Q: What is the starting design, and how does it sit on its target?

A: It is a 63-residue minibinder against the PH domain of the Saccharomyces cerevisiae histone chaperone RTT106. Every structure and outcome here is computed, and none is measured.

Target: INSFHLQCHRGTKEGTLYFLPDHIIFGFKKPILLFDASDIESITYSSITRLTFNASLVTKDGEKYEFSMIDQTEYAKIDDYVKRK

Starting binder: NSSVYEFVLDERIWGKLSDEIVRELQIRVFDENGITSGEEFLEKFAEYARKYYYEEFILRRLR

Predicted structure:
């Protein structure tokens, strides 16, 4: 399965990450963030607890986006997506 | 720019969408349409949001 979505936070904004074949989207009311997969330099993980972790997305332009409060059950899906890229 | 796309949605519509409704509509777009690109996602989300606004805030006022 190449596409999925999960709940997370971006700062104080609770939203949804949508993982698509060629894009990642953070959906919140405004702004909606759209990342072309070809523009992503890295996705790394931090702040790992028993229940949640953060994912840090860095673009090739050097912009950094932190997504937090991701349920540990979502880790395998994200890692599979990143590995397929 | 990877974080911004041209997005056409009237601010009156935005003002009527709660965070929960935005999430629900976006998930429905993702689940119902076989989305293959971010542009397609945004276009469909705008379509769903306009329909929700019309049905909930325009049609209800006409009844």
């Amino acid at each position: 399965i190449n596409s999925f979505h999960l709940q997370c936070h971006r700062g104080t904004k609770e939203g949804t990450l949508y993982f698509l074949p060629d894009h990642i989207i953070f959906g919140f009311k405004k702004p909606i963030l759209l990342f072309d997969a070809s523009d992503i330099e890295s996705i790394t993980y931090s702040s790992i607890t028993r229940l949640t972790f953060n994912a840090s997305l860095v673009t090739k332009d050097g912009e950094k986006y932190e997504f937090s409060m991701i349920d540990q059950t979502e880790y395998a899906k994200i890692d599979d997506y990143v590995k397929r890229k | 720019n990877s974080s911004v796309y041209e997005f056409v949605l009237d601010e009156r519509i935005w003002g009527k969408l709660s965070d929960e409704i935005v999430r629900e509509l976006q998930i429905r777009v993702f689940d119902e349409n076989g989305i293959t690109s971010g542009e397609e996602f945004l276009e469909k989300f705008a379509e769903y949001a306009r329909k929700y606004y019309y049905e909930e805030f325009i049609l209800r006022r006409l009844r």

The binder's second and third helices cover a target sheet, with Gln26, Ile27, Phe30 and Phe41 around target Tyr18. Binder Glu11, Trp14 and Leu17 meet the target loop carrying Lys29 and Lys30, while Ser3 and Tyr5 lie against target Leu34.

Q: What does p.Glu11Arg + p.Phe41Ala do?

A: The pair is predicted to be damaging, and no reliable pose emerges. Binder Glu11 forms a salt bridge with target Lys30, and binder Phe41 covers target Tyr18 and Ile25. Charge reversal and loss of the ring could each be responsible.

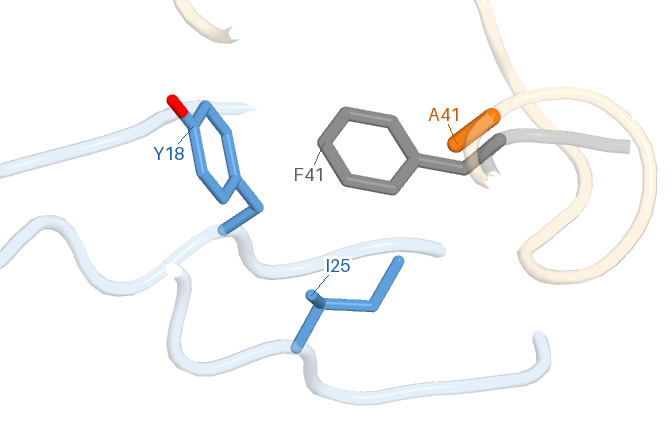
The p.Phe41Ala change beside target Tyr18 and Ile25, with the old side chain gray, the new one orange and target residues blue. Only one of the repeated predictions is pictured each time, with dashes for its possible hydrogen bonds; a bond that most other predictions lack is treated as absent in the text.

Q: And p.Leu17Asp + p.Asp19Ile + p.Phe30Met?

A: Affinity is expected to fall, with the binder's placement uncertain. In the starting design, binder Leu17 makes a backbone hydrogen bond to target Lys29, binder Asp19 grazes that loop, and binder Phe30 spans target Ser3, Phe4, His5, Tyr18 and Leu20. Methionine may fill that broad patch poorly, though it isn't tested alone.

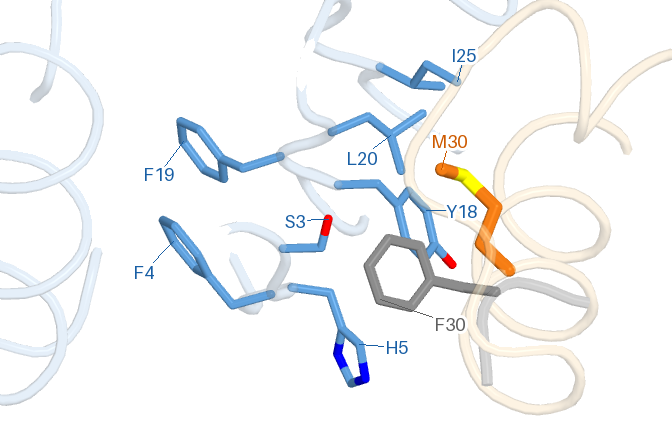
The p.Phe30Met change, overlaid on the earlier pose, near target Phe4, His5, Tyr18 and Leu20.

Q: What about p.Asp31Glu?

A: It is predicted to be tolerated but is not kept. Binder Asp31 hardly reaches target His5; the longer glutamate hydrogen-bonds to it, without apparent benefit.

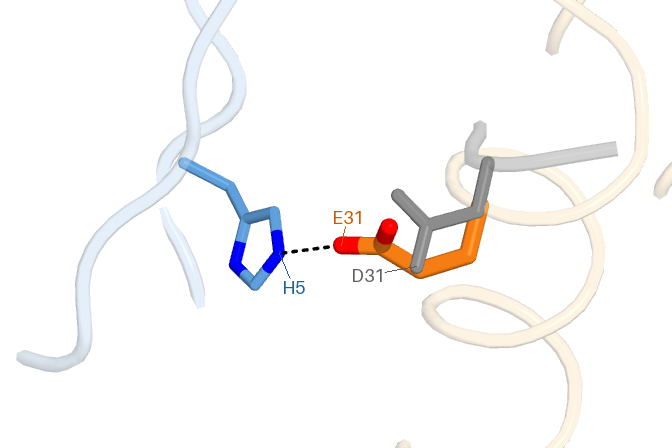
The p.Asp31Glu change beside target His5.

Q: How does p.Ser3Ala fare?

A: This is predicted to be advantageous and becomes the current lead. Binder Ala3 retains the backbone hydrogen bond to target Leu34 and adds packing against target Phe35 and Tyr65. A methyl group probably suits those rings better than a hydroxyl.

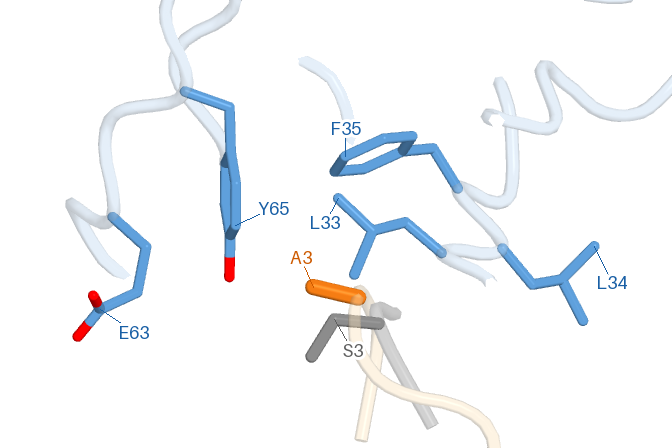
The p.Ser3Ala change near target Leu34, Phe35 and Tyr65.

Q: What follows from p.Val8Thr + p.Glu39Tyr?

A: Together they are expected to enhance affinity, and both carry forward. Binder position 8 has no lasting target contact either way, whereas Tyr39 rests on target His23 and Leu34, which glutamate does not engage. Binder Gln26 also gains a hydrogen bond to target Tyr18. The new ring is a plausible contributor, but its effect isn't isolated.

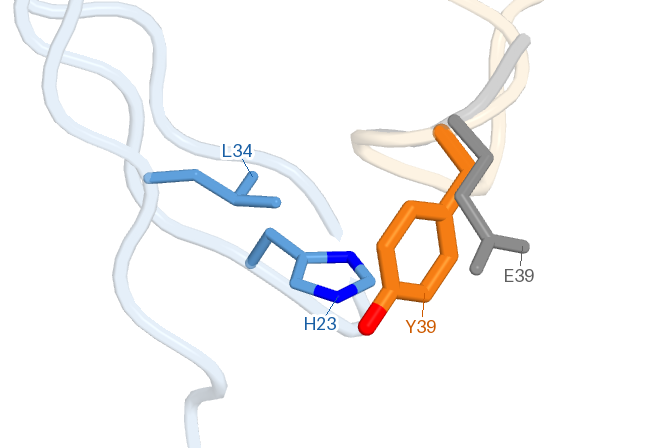
The p.Glu39Tyr change beside target His23 and Leu34.

Q: And p.Tyr5Ile?

A: It is predicted to be damaging. In the current lead, binder Tyr5 has no persistent target contact, while isoleucine packs against target Ile32 and Leu34 and bonds to the former's backbone. These added contacts don't explain the decline.

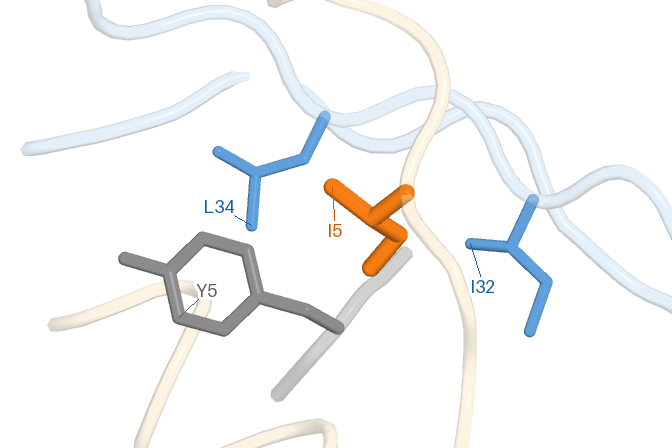
The p.Tyr5Ile change near target Ile32 and Leu34, with the old binder overlaid on the new pose.

Q: What happens with p.Trp14Tyr + p.Asp19Phe + p.Ile35Trp?

A: A large drop in affinity is expected, and the pose becomes unreliable. Binder Trp14 lies against target Lys29 and Lys30, binder Asp19 now pairs with Lys29, and binder Ile35 touches target Leu20. Losing the salt bridge or crowding the interface could contribute.

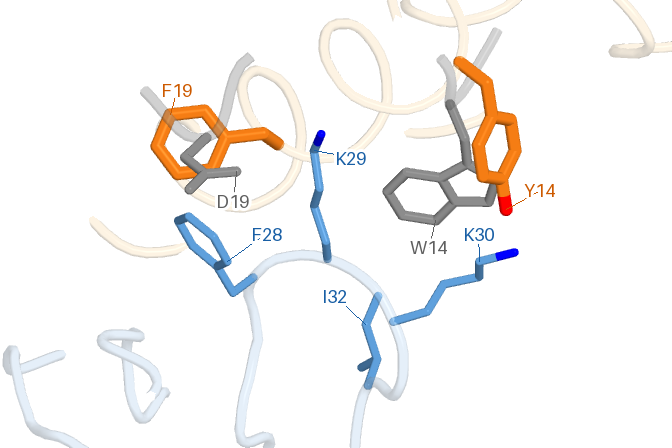
The p.Trp14Tyr and p.Asp19Phe changes, overlaid on the earlier pose, near target Phe28, Lys29 and Lys30.

Q: And p.Asn1Gln + p.Asp19Ala + p.Leu42Ala?

A: The set is predicted to be very damaging. The binder's first residue only skims the target either way. Its Ala19 still touches target Phe28 but cannot form the Lys29 salt bridge, and its Ala42 loses leucine's contact with target Ile32. Either shortened side chain could matter.

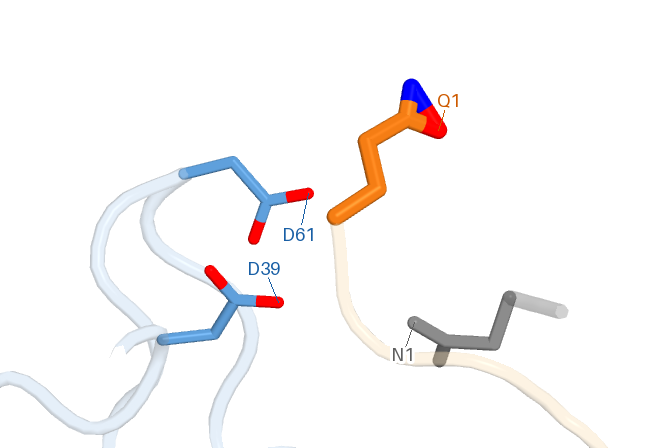
The p.Asn1Gln change near target Asp39 and Asp61, with the old binder overlaid on the new pose.

Q: What of p.Ala3Leu + p.Tyr39Asp + p.Phe45Tyr?

A: These are expected to reduce affinity sharply. Binder position 3, by now only loosely in contact, stays so as leucine, and binder Tyr45 packs more closely on target Ile32. Binder Asp39, however, gives up tyrosine's contacts with target His23 and Leu34, a possible cause.

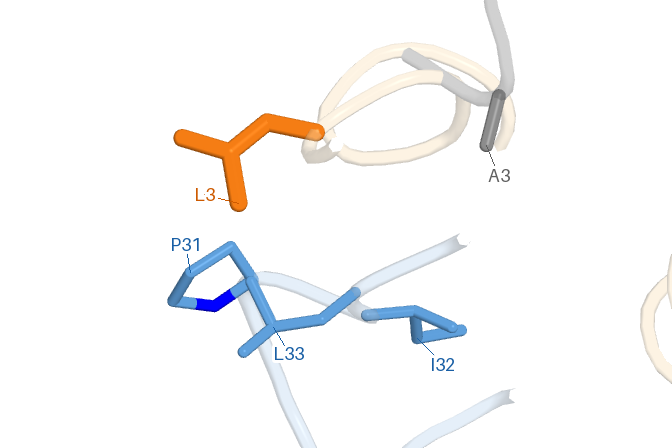
The p.Ala3Leu change near target Ile32 and Leu33, with the old binder overlaid on the new pose.

Q: How about p.Glu11Lys + p.Tyr39Val?

A: Lower affinity is predicted. Binder Lys11 loses the salt bridge to the now like-charged target Lys30, and binder Val39 only brushes target His23, leaving Leu34. Both losses are plausible costs.

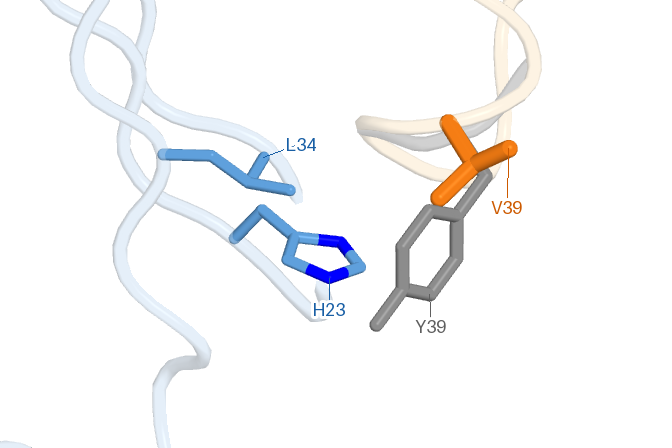
The p.Tyr39Val change beside target His23 and Leu34.

Q: And p.Val22Trp + p.Thr36Val + p.Gly38Ser?

A: They are predicted to be severely damaging, with no dependable pose. Binder Val22 fits against target Phe28 and Lys29, binder Thr36 is peripheral, and binder Gly38 bonds through its backbone to target His23. There may be too little room for the larger residues at 22 or 38.

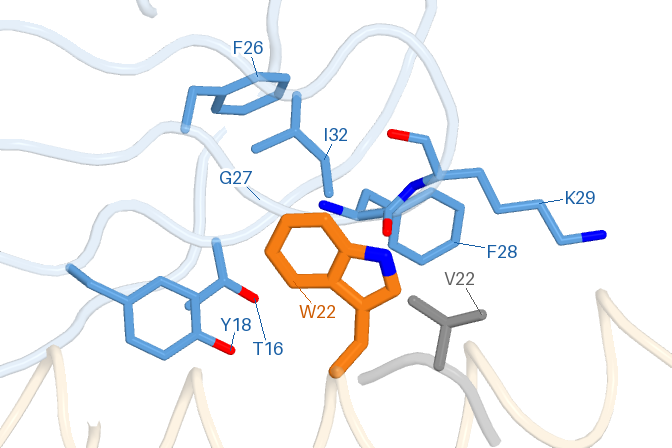
The p.Val22Trp change, overlaid on the earlier pose, near target Tyr18, Phe28 and Lys29.

Q: What does p.Gln26Ile + p.Ser37Pro + p.Tyr39Asn do?

A: Affinity is expected to fall steeply, and placement is again uncertain. Isoleucine cannot make binder Gln26's hydrogen bonds to target Tyr18 and the Phe28 backbone, proline could strain the binder's loop, and asparagine removes the ring covering target His23 and Leu34. Their shares cannot be separated.

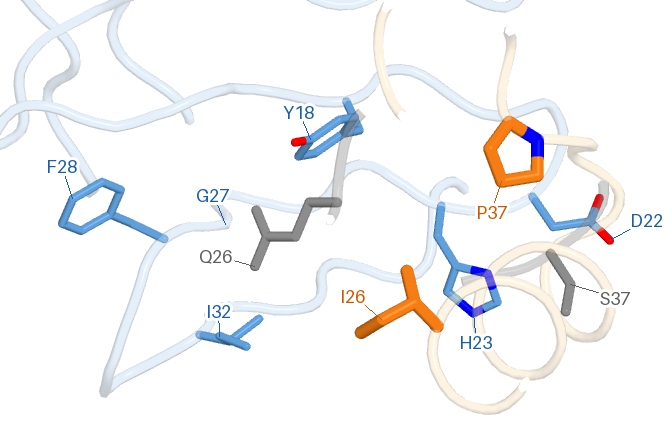
The p.Gln26Ile and p.Ser37Pro changes, overlaid on the earlier pose, near target Tyr18, His23 and Phe28.

Q: What about p.Trp14Val?

A: This change is predicted to be highly damaging and yields no trustworthy pose. In this background, the binder apparently relies on tryptophan's broad contact with target Lys29 and Lys30.

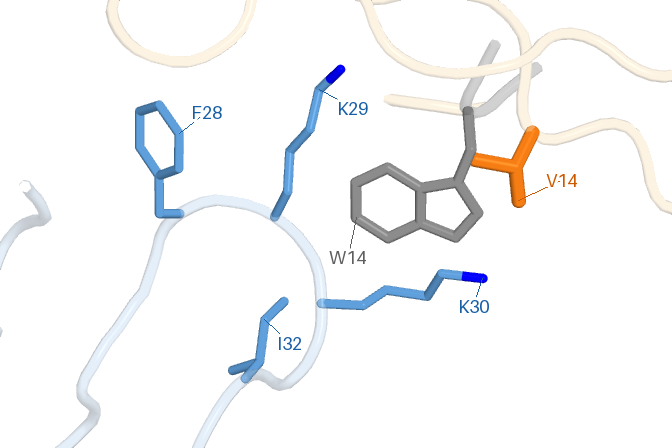
The p.Trp14Val change, overlaid on the earlier pose, near target Lys29 and Lys30.

Q: And p.Trp14Val + p.Gln26Leu + p.Thr36Leu?

A: The combination is expected to enhance affinity greatly, and all three enter the current lead. Binder Val14 packs against target Lys29 and bonds to it through the backbone. Binder Leu26 gives up glutamine's hydrogen bonds but still covers target Tyr18 and Gly27, while binder Leu36 remains peripheral. The binder's N-terminus also settles differently, with Ala3 on target Thr59 and Val4 on target Phe35 and Tyr65. Since valine alone fares badly, one or both leucines evidently alter its effect, perhaps through nonpolar packing on target Tyr18.

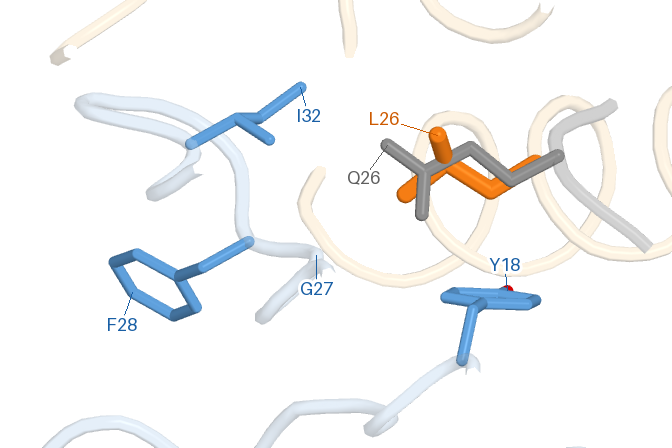
The p.Gln26Leu change near target Tyr18, Gly27 and Phe28.

Q: How does p.Asn1Gly + p.Ala3Ser + p.Ile27Asp fare?

A: Much weaker binding is predicted. Binder Gly1 loses a marginal contact, and binder Ser3 stays on target Thr59, adding target Asp39 but losing the backbone bond to Asp61. Binder Asp27 trades packing on target His5 for a hydrogen bond to target Tyr18, possibly at the cost of burying a charge.

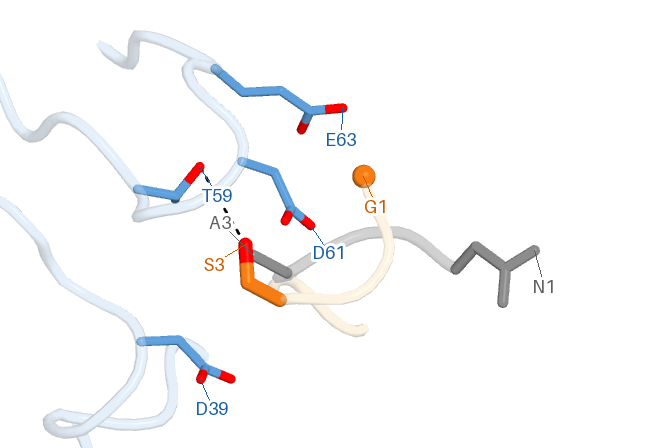
The p.Ala3Ser and p.Asn1Gly changes near target Asp39, Thr59 and Asp61.

Q: And p.Ala3Ser + p.Ile35Leu?

A: These are predicted to be tolerated, leaving the current lead in place. Binder Ser3, like alanine, touches target Thr59 and hydrogen-bonds to Asp61. Binder Leu35 keeps target Pro21 while losing Ile1. With position 3 now in more polar surroundings, either small residue seems to fit.

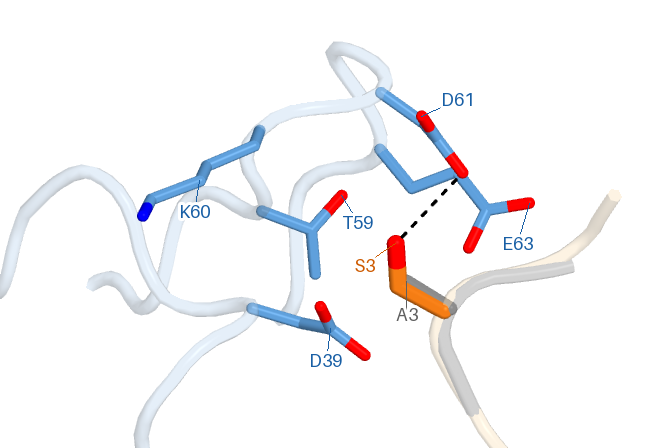
The p.Ala3Ser change near target Thr59 and Asp61.

Q: What about p.Ala3Ser + p.Ile27Asp?

A: This pair is expected to reduce affinity heavily. Binder Ser3 keeps target Thr59 and Asp61, while binder Asp27 again leaves target His5 and bonds to Tyr18. Because serine is tolerated alongside Leu35, aspartate is the likely cause: its hydrogen bonds apparently cannot replace nonpolar packing.

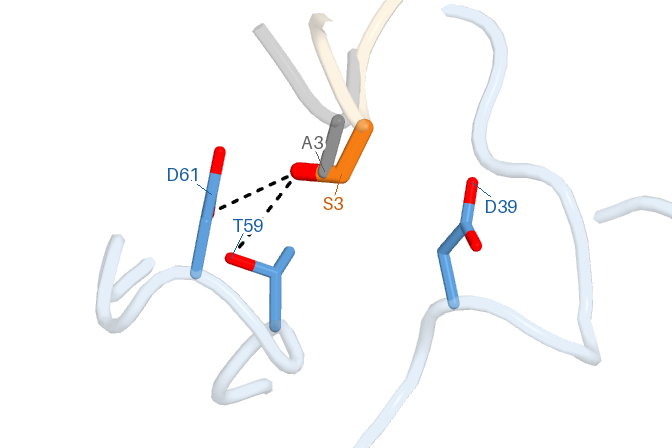
The p.Ala3Ser change near target Asp39, Thr59 and Asp61.

Q: And p.Leu17Ala + p.Asp19Asn + p.Gly38Asn?

A: The prediction is strongly damaging, without a credible pose. Binder Leu17 and Gly38 make backbone bonds to target Lys29 and His23 respectively, while binder Asp19 is only lightly engaged. Altered side chains might displace those backbones, but no single cause is established.

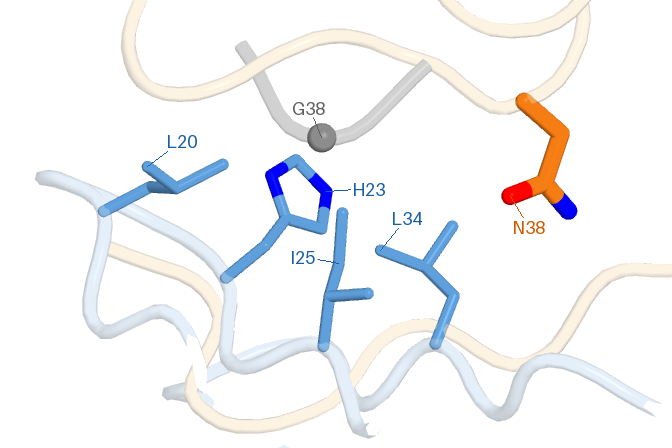
The p.Gly38Asn change, overlaid on the earlier pose, near target Leu20, His23, Ile25 and Leu34.

Q: What happens with p.Ala3His + p.Gly38Leu?

A: A major loss of affinity is expected, and the pose is unresolved. Both changes add bulk where the binder's backbone bonds to the target, at Asp61 and His23, so crowding is a reasonable guess.

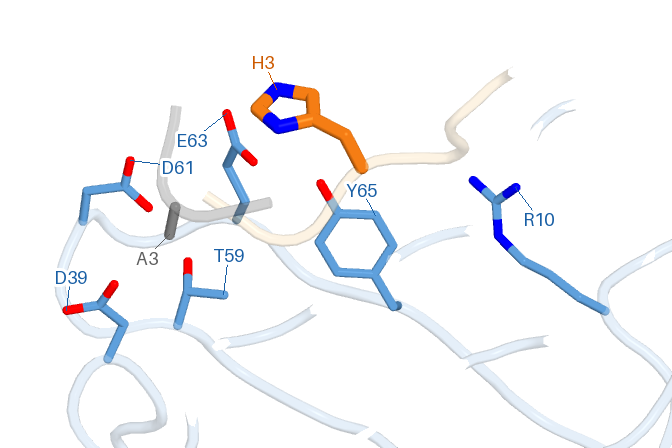
The p.Ala3His change, overlaid on the earlier pose, near target Thr59, Asp61 and Glu63.

Q: Which design is best overall?

A: It carries p.Ser3Ala + p.Val8Thr + p.Trp14Val + p.Gln26Leu + p.Thr36Leu + p.Glu39Tyr. Its predicted affinity is far above the start's, and its interface is modelled with confidence.

Final binder: NSAVYEFTLDERIVGKLSDEIVRELLIRVFDENGILSGYEFLEKFAEYARKYYYEEFILRRLR

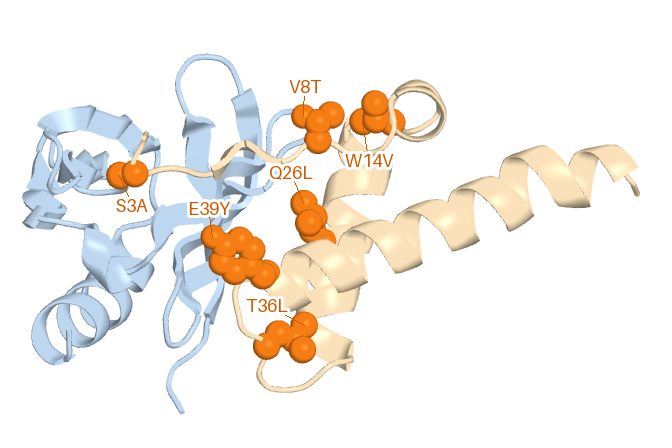
The final complex, with the target pale blue, the binder pale orange and side chains differing from the start as orange spheres.

Q: What does this target want from a binder?

A: The predictions favor nonpolar cover over the target's sheet. Binder Leu26, Ile27, Phe30 and Phe41 occupy the region around target His5, Tyr18 and Leu20, while binder Tyr39, Leu42 and Phe45 cover target His23, Ile25, Ile32 and Leu34. Binder Tyr5 and Phe7 pair through their backbones with target Leu34 and Ile32. At the target's lysine loop, the favored arrangement has an acid at binder position 11 for Lys30 and backbone bonds from positions 14 and 17 to Lys29.

They also favor a small residue at binder position 3 and glycine at 38, and disfavor aspartate at 27, positive charge at 11 and losing the ring at 39, although these lessons rest largely on combined changes. Isoleucine at 5 is disfavored where tested, as is valine at 14 without its accompanying leucines. An extra contact alone does not ensure better predicted binding.